# Nanobody Substitutions Against an Smr Domain-Containing Protein

The target is an Smr domain-containing protein from Eubacteriales.

Target sequence: MINRMDRVKRYGLDLSVDIHGMRAYAARCLLVQLLPLAARDRDAKVLIVIHGFHSGTVLRDMVRKELKSPFIKERRPGMTDGQTILVLNKKKQGPYL

Starting nanobody, numbered sequentially along the chain: QVQLVESGGGLVQAGGSLRLSCAASGYPSSTLFMGWFRQAPGKEREGVAAMLIAFGLMLYADSVKGRFTISRDKGKNTVYLQMDSLKPEDTATYYCAAFTEDPDGDYSEHWGQGTQVTVSS

Modelled complex:
């Protein structure tokens, strides 16, 4: 997978995105754009968001409490407070990437 | 009112190259991503390459990585797919697509008519 920011990676069959260190507005805009594309990925069932928590919780709270998208089915905490799992709302039929 | 027009398809021998173009009109400012999809006879339509418009982030299907390149003219409503090292399995109808959010928050898909790419042995 080739990307301009090297923040989006394949994680097993799923996808991850590292928003650590981004300003909250920029991170929100990235996620809003990425989610519909992730939902069309053939294999991915979740998008793992790496946001951190140690120096502040603004990104974590944005991802867990504020972000709205029709492509999010469910939100789960990751294995650490620095990660959130977004369960993707997959289309039943339609093109995959 | 988004309209997408593909061009650049054709017949090419294996190992050859083609460049597809997708000219968009009525392009709304809330476009989430644009991409190229393809459909071979008897198969489901599949994603080939996509670009997140606001960030210029490019994503590729594994089968085309390193061979295909998606690009866009900044300030213009044209998306390109450079296809190098073509293989017979790349034979398909290629569609340009734009995925948008309108002012009411509704998601919309817009598709071109398709352009045929045929790769001979």
């Amino acid at each position: 997978m080739i990307n301009r920011m090297d923040r989006v990676k394949r994680y097993g069959l799923d996808l991850s995105v590292d928003i650590h260190g981004m300003r909250a507005y920029a991170a929100r805009c990235l996620l809003v754009q990425l989610l519909p594309l992730a939902a069309r990925d053939r294999d991915a069932k979740v998008l793992i968001v790496i946001h951190g928590f140690h120096s502040g919780t603004v990104l974590r709270d944005m991802v867990r409490k504020e972000l709205k998208s029709p492509f999010i089915k469910e939100r789960r905490p990751g294995m650490t407070d620095g990660q959130t799992i977004l369960v993707l709302n997959k289309k039943k039929q339609g093109p995959y990437l | 009112q988004v309209q997408l027009v593909e061009s650049g398809g054709g017949l090419v021998q294996a190992g050859g190259s083609l460049r597809l173009s997708c000219a968009a009109s009525g392009y709304p400012s809330s476009t989430l991503f644009m991409g190229w999809f393809r459909q071979a006879p008897g198969k489901e339509r599949e994603g080939v390459a996509a670009m997140l418009i606001a960030f210029g982030l490019m994503l590729y299907a594994d089968s085309v990585k390193g061979r295909f390149t998606i690009s866009r003219d900044k300030g213009k409503n044209t998306v390109y797919l450079q296809m190098d090292s073509l293989k017979p399995e790349d034979t398909a109808t290629y569609y340009c697509a734009a995925f948008t959010e309108d002012p009411d928050g509704d998601y919309s898909e817009h598709w071109g008519q398709g352009t045929q790419v045929t790769v001979s042995s």

The structures and all the verdicts on binding in this document come from computation, not from laboratory measurement.

## 1. A to D at position 54

Position 54 lies in CDR2 of the binder. In the starting design, which served as the parent here, A54 made only a faint contact with the target's Q33. The substitution replaced its small methyl group with a short, negatively charged side chain.

This mutant was predicted to bind more strongly than the parent, so D54 was carried forward. In the model, D54 rested against the target's Q33 and formed two kinds of hydrogen bond with it, one from the binder's backbone and one from the aspartate side chain. The likely reason is polarity: glutamine is rich in hydrogen-bonding groups, and alanine's side chain has nothing to offer them.

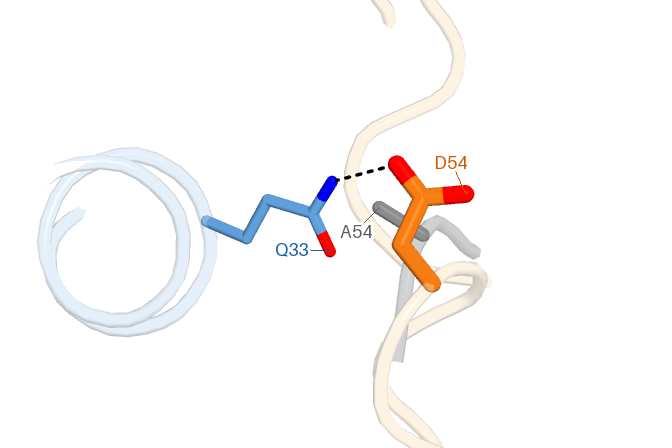
The A54D substitution beside the target's Q33, with the old side chain in gray, the new one in orange and the target in blue. The close-ups each come from a single predicted structure, whose polar contacts are dashed; the description keeps to bonds found in a majority of the models.

## 2. E to L at position 101

Position 101 is in CDR3. In the parent, E101 had no steady contact with the target. The substitution exchanged a charged side chain for a greasy one of similar length.

The interaction made by this mutant was predicted to keep the strength of the parent's, neither gaining nor losing noticeably, and E101 was retained. L101 came only marginally near the target's V32. Elsewhere, the binder's L52 gained a contact with L37 and its L57 one with M5, while L59 lost its contact with V8. A side chain that hardly meets the target probably has little to contribute, whatever its chemistry.

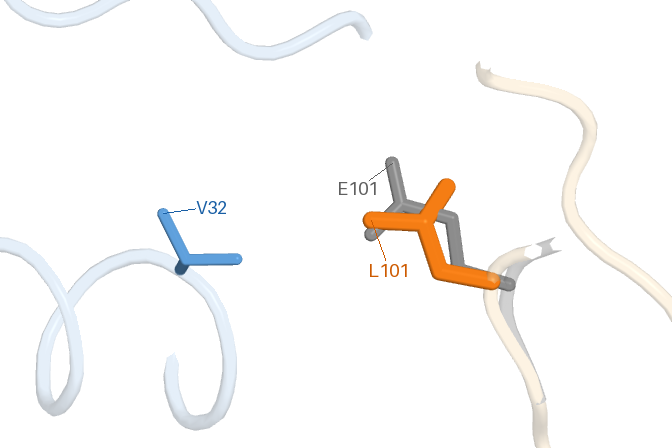
The E101L substitution near the target's V32.

## 3. I to F at position 53

Position 53 is in CDR2, next to D54. I53 touched the target's Q33 only lightly. The substitution replaced a branched aliphatic side chain with a larger aromatic ring.

Computed for F at position 53: tighter binding to the target than the parent's. F53 joined the parent. The residue now formed a hydrogen bond to Q33, but through its backbone rather than its ring. Nearby, the binder's L32 came to rest on P36 and L59 on L97, while F37 gave up its contact with L97. The ring's benefit may therefore be indirect, with its bulk helping to settle the loop, although the contacts do not prove this.

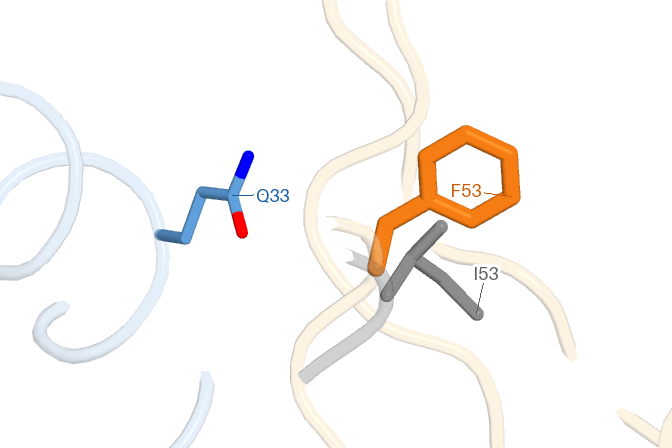
The I53F substitution beside the target's Q33.

## 4. G to N at position 56

Position 56, also in CDR2, held a glycine with no steady contact with the target. The substitution added a polar amide side chain where there had been none.

Set against the parent, this mutant's predicted binding was found to be inferior, and G56 stayed. N56 made no steady contact of its own. What changed lay nearby: F53 lost its backbone hydrogen bond to the target's Q33, and L59 lost its contact with L97. Glycine is the most flexible residue, so replacing it may have altered the loop enough to disturb its neighbors.

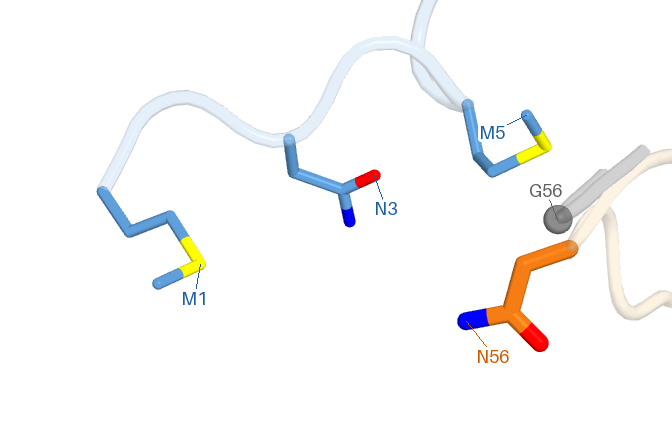
The G56N substitution with the target's M1, N3 and M5.

## 5. F to W at position 33

Position 33 is in CDR1. F33 lay against the target's P36 and L37, a greasy patch on a helix. The substitution kept an aromatic side chain but made it considerably larger.

This mutant was predicted to bind far more weakly than the parent, and F33 was kept. The model did not settle on a trustworthy arrangement of the two proteins, so no new contacts can be described for W33. Size is the plainest suspect: the bulkier tryptophan may not fit in the space that phenylalanine filled.

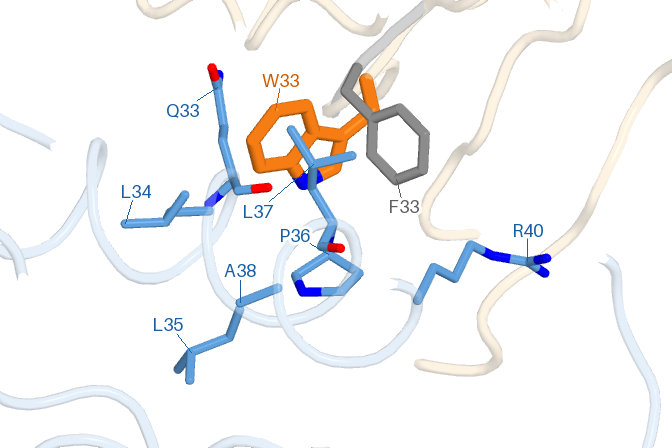
The F33W substitution laid onto the earlier design's pose, with the target's Q33, L34, L35, P36, L37, A38 and R40.

## 6. F to Y at position 99

Position 99 is in CDR3. F99 sat against the target's P36 and F71. The substitution added a single hydroxyl group to the ring.

The interaction made by this mutant was predicted to lose a great deal of strength against the parent, so F99 remained. The contacts alone do not explain so large a loss. Y99 still met P36 and F71 and even gained a hydrogen bond to the target's K91, while the only listed loss was L59's contact with L97. One possibility is that placing a polar hydroxyl in largely greasy surroundings cost more than the new bond returned.

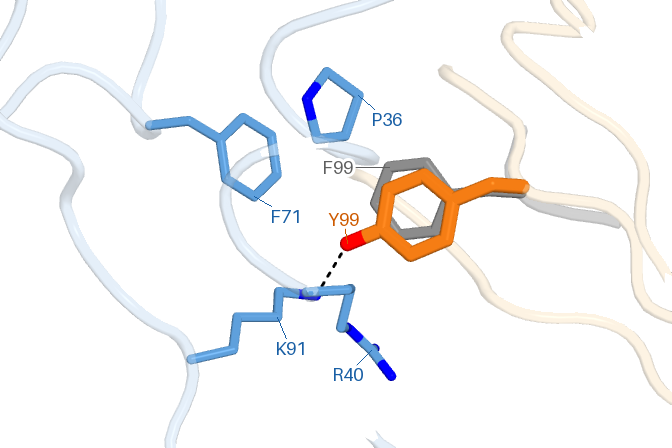
The F99Y substitution with the target's P36, R40, F71 and K91.

## 7. F to L at position 33

This substitution returned to CDR1, where the parent's F33 still lay against the target's P36 and L37. Leucine is greasy like phenylalanine, but smaller and without an aromatic ring.

Computed for L at position 33: much weaker binding to the target. The parent was unchanged. As with W33, the model gave no arrangement reliable enough for contacts to be read from it. Taken together, the two mutants suggest that greasiness alone is not enough here, and that the size and shape of phenylalanine matter.

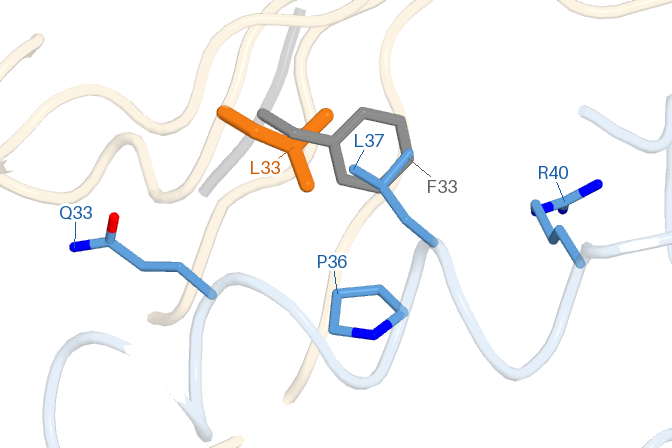
The F33L substitution with the target's Q33, P36, L37 and R40.

## 8. E to D at position 109

Position 109 is in CDR3. E109 formed a salt bridge with the target's R40 and also rested against it. The substitution kept the negative charge but shortened the side chain by one carbon.

Set against the parent, this mutant's predicted binding was found to be superior, and D109 was carried forward. The salt bridge to R40 survived, though the additional packing of residue 109 did not. Other binder residues gained contacts: F33 with R40, L57 with L30, and L59 with L15. The shorter acid may have preserved the attraction between opposite charges while leaving its neighbors room to settle more closely.

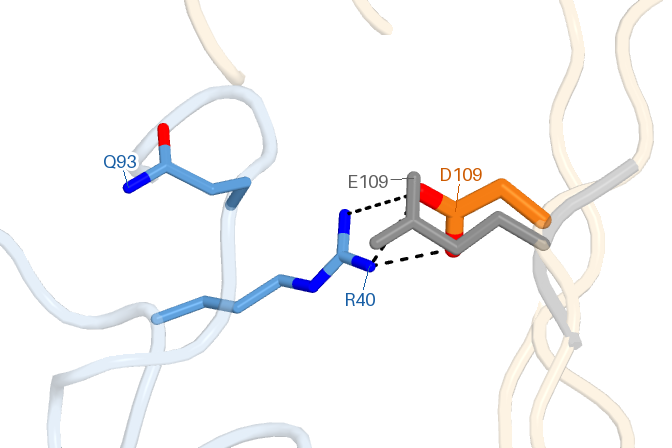
The E109D substitution with the target's R40 and Q93.

## 9. D to S at position 54

D54, introduced in the first mutant, hydrogen-bonded to the target's Q33 through both backbone and side chain, and rested against it. Serine is also polar and can form hydrogen bonds, but it is smaller and uncharged.

This mutant was predicted to bind far more weakly than the parent, and D54 was kept. No dependable arrangement of the complex emerged, so it is not known what S54 would touch. The comparison hints that being small and polar is not sufficient at this position, and that aspartate's charge or extra reach matters.

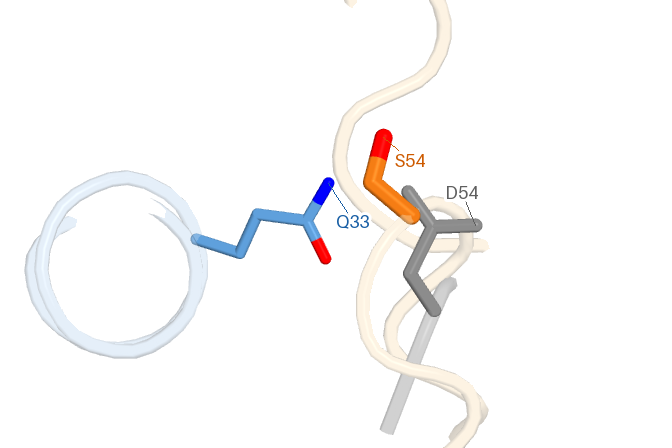
The D54S substitution beside the target's Q33.

## 10. L to I at position 57

Position 57 is in CDR2. L57 lay against the target's D6, V8 and L30. Isoleucine has the same number of atoms and is just as greasy, but it branches closer to the backbone.

The interaction made by this mutant was predicted to gain strength over the parent's, and I57 was carried forward. I57 kept its contacts with V8 and L30 and dropped the one with D6. Its different shape may suit the greasy pair better, while little is likely to be lost by moving an aliphatic side chain away from a charged aspartate.

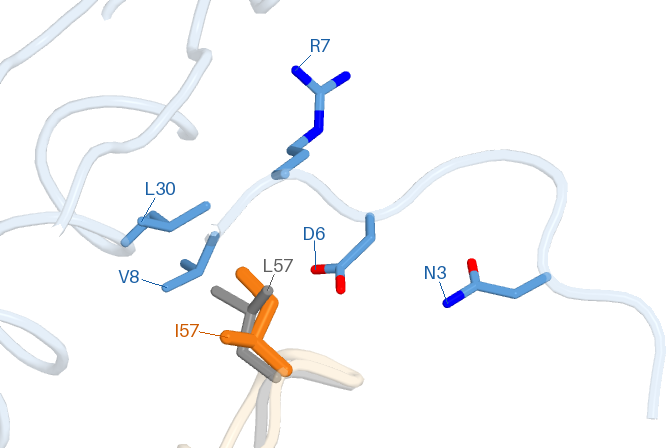
The L57I substitution with the target's N3, D6, R7, V8 and L30.

## 11. T to R at position 31 and G to N at position 56

This mutant carried two substitutions. In CDR1, T31 made a slight contact with the target's Q33 and was replaced by a long, positively charged arginine. In CDR2, G56 had no steady contact and was replaced by asparagine, the same exchange examined in the fourth mutant, but now in a parent that also contained D109 and I57.

Computed for the pair: tighter binding to the target. Both R31 and N56 joined the parent. The contacts do not show why. R31 touched Q33 as slightly as T31 had, and N56 again found no steady partner. Because G56N alone had been predicted to weaken an earlier parent, R31 may have been responsible, or the changed surroundings may have made N56 more acceptable. The pair cannot be separated on this evidence.

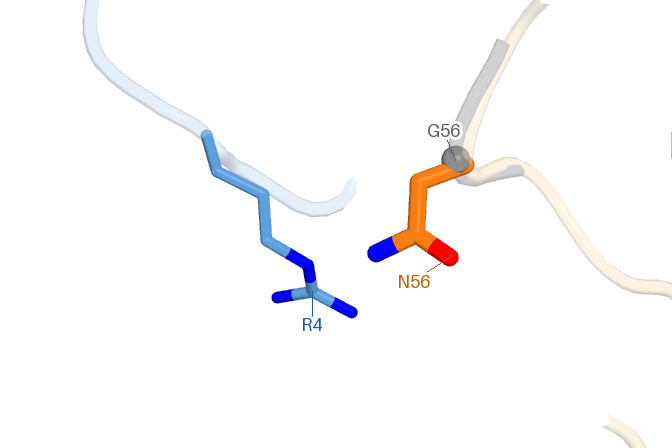
The G56N substitution, one of the pair, shown with the target's R4.

## 12. N to R at position 56

N56, newly part of the parent, had no steady contact with the target. The substitution replaced its short, neutral amide with a much longer, positively charged side chain.

Set against the parent, this mutant's predicted binding was found to be far inferior, and N56 stayed. R56 reached only a fleeting contact with the target's N3. Meanwhile, the binder's L52 lost its contact with L30, and L59 its contact with L15. A long charged group without a firm partner may have disturbed the greasy contacts around it.

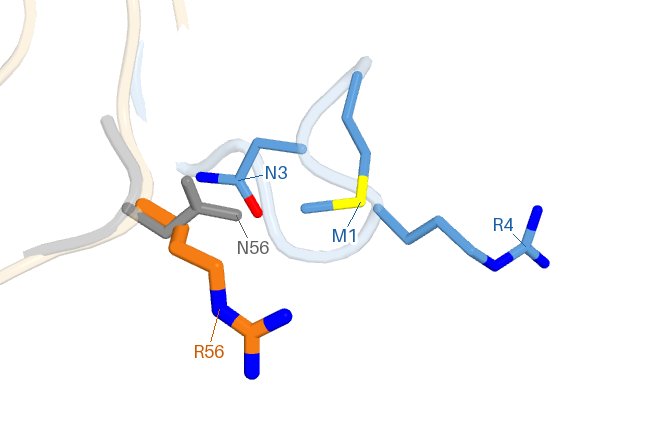
The N56R substitution with the target's M1, N3 and R4.

## 13. L to N at position 32

Position 32 is in CDR1. L32 sat against the target's Q33 and P36. Asparagine is similar in size but polar.

This mutant was predicted to bind far more weakly than the parent, so L32 was retained. N32 kept only a weak touch on Q33 and lost P36. The effects spread into CDR2: L52 lost its contact with L30, and F53 and D54 both lost their backbone hydrogen bonds to Q33. New contacts from F37 to L97 and from Y107 to P36 did not make up the difference. A polar amide is probably a poor replacement for a greasy side chain against proline.

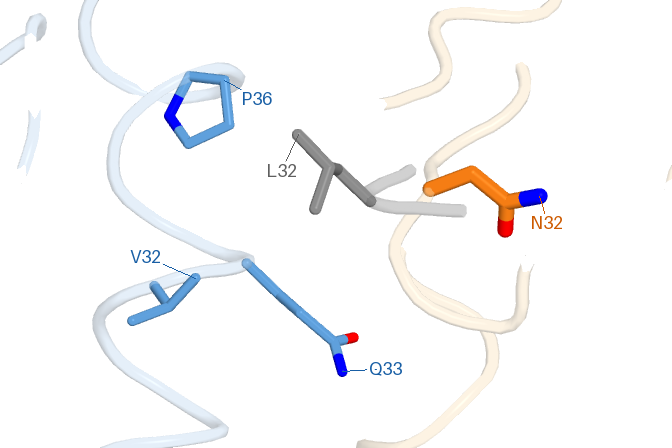
The L32N substitution with the target's V32, Q33 and P36.

## 14. I to M at position 57

I57, now in the parent, lay against the target's V8 and L30. Methionine is also greasy, but longer and more flexible.

The interaction made by this mutant was predicted to lose strength against the parent's, and I57 was kept. M57 still met V8 and L30 and added a contact with R7, while L52 lost its contact with L30. More contacts at one position did not mean better predicted binding. A flexible chain must give up more freedom to sit still, which may favor the compact isoleucine.

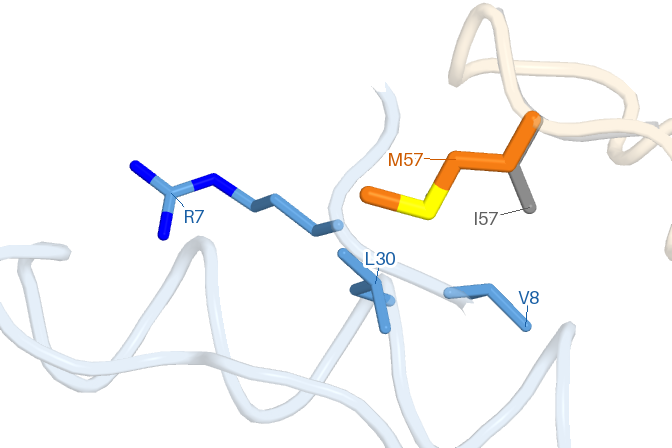
The I57M substitution with the target's R7, V8 and L30.

## 15. A to M at position 50

Position 50 is in CDR2. A50 rested against the target's L37. The substitution replaced a very small side chain with a long, greasy one.

Computed for M at position 50: much weaker binding to the target. A50 stayed in the parent. M50 still met L37, and no other contact was listed as gained or lost, so the contact pattern does not account for the drop. Crowding is a reasonable guess, since methionine needs far more room than alanine.

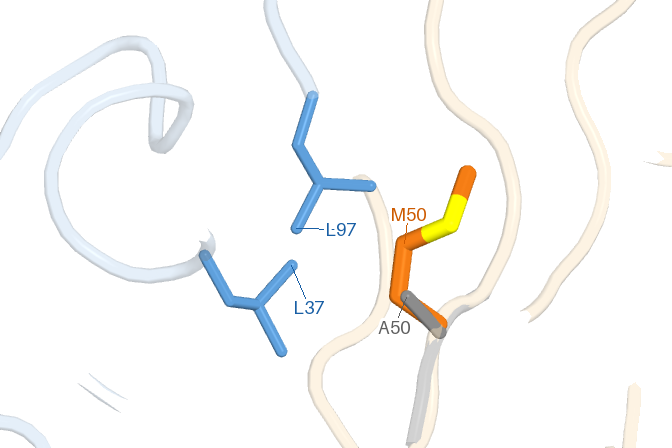
The A50M substitution with the target's L37 and L97.

## 16. F to Y at position 53

F53, inherited from the third mutant, hydrogen-bonded to the target's Q33 through its backbone. The substitution added a hydroxyl group to its ring.

Set against the parent, this mutant's predicted binding was found to be indistinguishable, and F53 was retained. Y53 formed the same backbone hydrogen bond to Q33. That fits the chemistry: the bond does not depend on the side chain, so a modest change to the ring could leave it intact.

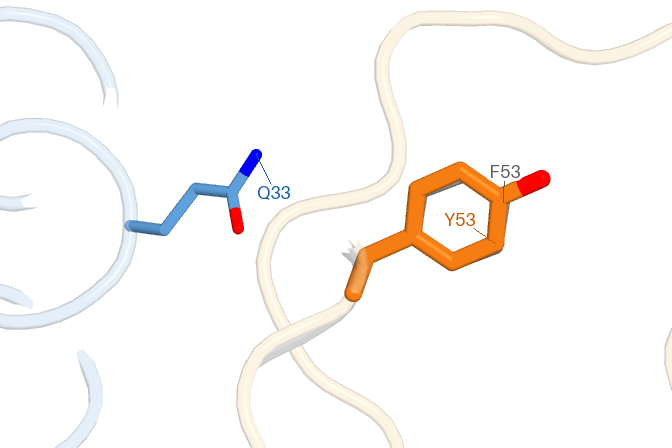
The F53Y substitution beside the target's Q33.

## 17. F to Y at position 55 and L to D at position 59

Both substitutions were in CDR2. F55 lay against the target's C29, L30 and Q33, and L59 against L15, L37 and L97. The first exchange added a hydroxyl to an aromatic ring, and the second replaced a greasy side chain with a charged one.

This mutant was predicted to bind far more weakly than the parent, and both original residues were kept. The model offered no arrangement firm enough to show contacts for Y55 or D59. Placing a negative charge among three leucines would be expected to be costly, but the two changes came together, so the loss cannot be assigned to either one.

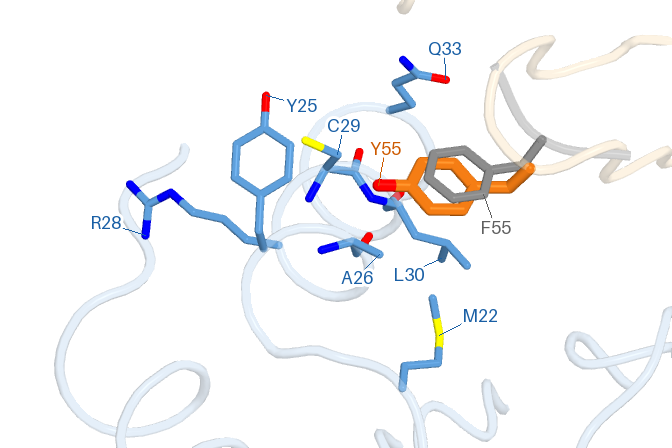
The F55Y substitution, one of the pair, laid onto the earlier design's pose with the target's M22, Y25, A26, R28, C29, L30 and Q33.

## 18. F to L at position 33 and F to H at position 99

This mutant altered two aromatic residues. F33 in CDR1 met the target's P36, L37 and R40, and F99 in CDR3 met P36, R40 and F71. Leucine is smaller and not aromatic, while histidine keeps a ring but is more polar.

The interaction made by this mutant was predicted to lose much of its strength against the parent's, and both phenylalanines stayed. The binder shifted on the target. L33 kept P36 and L37 but lost R40, and H99 kept only P36. L32 also lost P36, while L52 and I57 each lost L30. The pair probably filled the greasy surface less well, though the share due to each substitution is unknown.

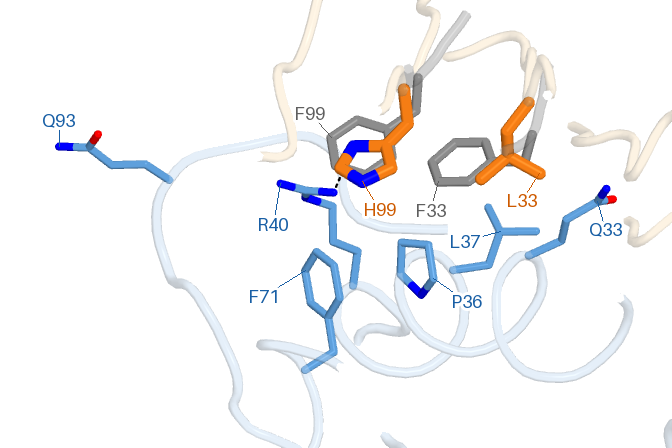
The F33L and F99H substitutions with the target's Q33, P36, L37, R40, F71 and Q93.

## 19. D to L at position 109

D109, inherited from the eighth mutant, formed a salt bridge with the target's R40. Leucine is larger and greasy and carries no charge.

Computed for L at position 109: weaker binding to the target. D109 was kept. The binder shifted, and L109 rested on the target's Y96 instead. F33 gained Q33 but lost R40, F37 exchanged P95 for R40, L32 lost P36, and the backbone of G47 formed a hydrogen bond with that of R40. Losing the negative charge opposite R40 is the likeliest cause, since the greasy contact with Y96 did not compensate.

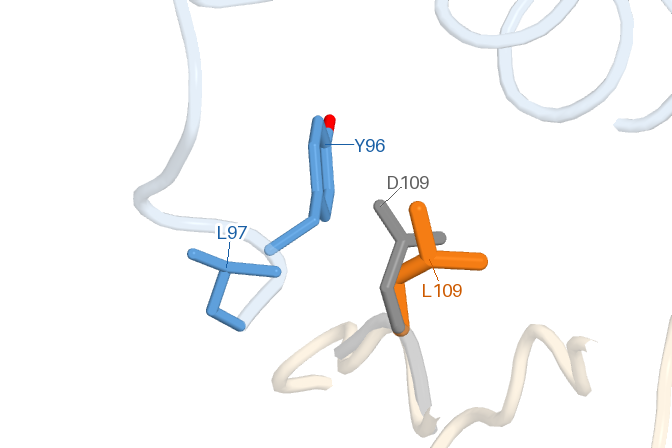
The D109L substitution with the old binder laid onto the new pose and the target's Y96 and L97.

## The resulting design

The best design was the parent left standing after the nineteenth mutant. It differed from the start by T31R, I53F, A54D, G56N, L57I and E109D, and was predicted to bind far more strongly.

Final sequence: QVQLVESGGGLVQAGGSLRLSCAASGYPSSRLFMGWFRQAPGKEREGVAAMLFDFNIMLYADSVKGRFTISRDKGKNTVYLQMDSLKPEDTATYYCAAFTEDPDGDYSDHWGQGTQVTVSS

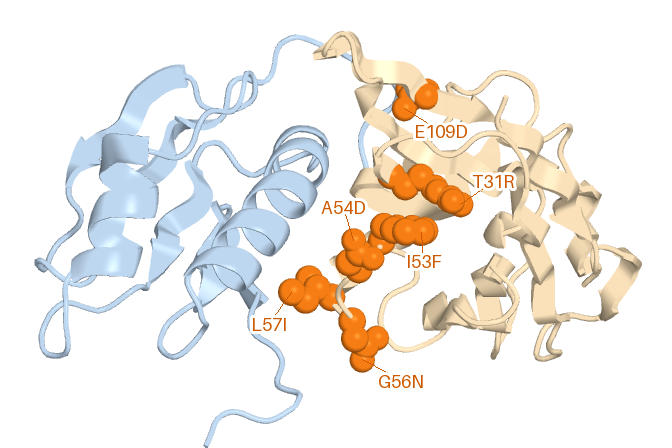
The whole final complex, with the target in pale blue, the binder in pale orange and the side chains that differ from the start as orange spheres.

## What this target wants from a binder

The predictions favor a greasy, closely fitted surface against the target's helix, anchored by a few well-placed polar contacts. Phenylalanine was favored at binder position 33, where both a larger and a smaller side chain fared much worse, and at position 99, where tyrosine did. Leucine at 32 and alanine at 50 were also favored over the single alternative tried at each, asparagine and methionine. At 57, compact isoleucine was preferred to leucine and methionine.

Two positions called for aspartate: 54, opposite the target's Q33, and 109, where a short acid faced R40. At 53, an aromatic ring was favored over isoleucine, and phenylalanine and tyrosine were equivalent.

Some lessons remain open. F55 and L59 touch greasy parts of the target, but they were altered only together. The benefit of R31 with N56 cannot be divided, though arginine at 56 was strongly disfavored. Position 101 seemed to matter little. In the final model, the binder's D62 lies near the target's D43, and its K65 near R10. These pairs of like charge were never tested and may merit attention.

What the predictions advise against is polarity in the greasy core, extra bulk at position 50, and long side chains at 56 without a firm partner. They also caution against counting contacts: several mutants kept or gained them and were still predicted to bind less well.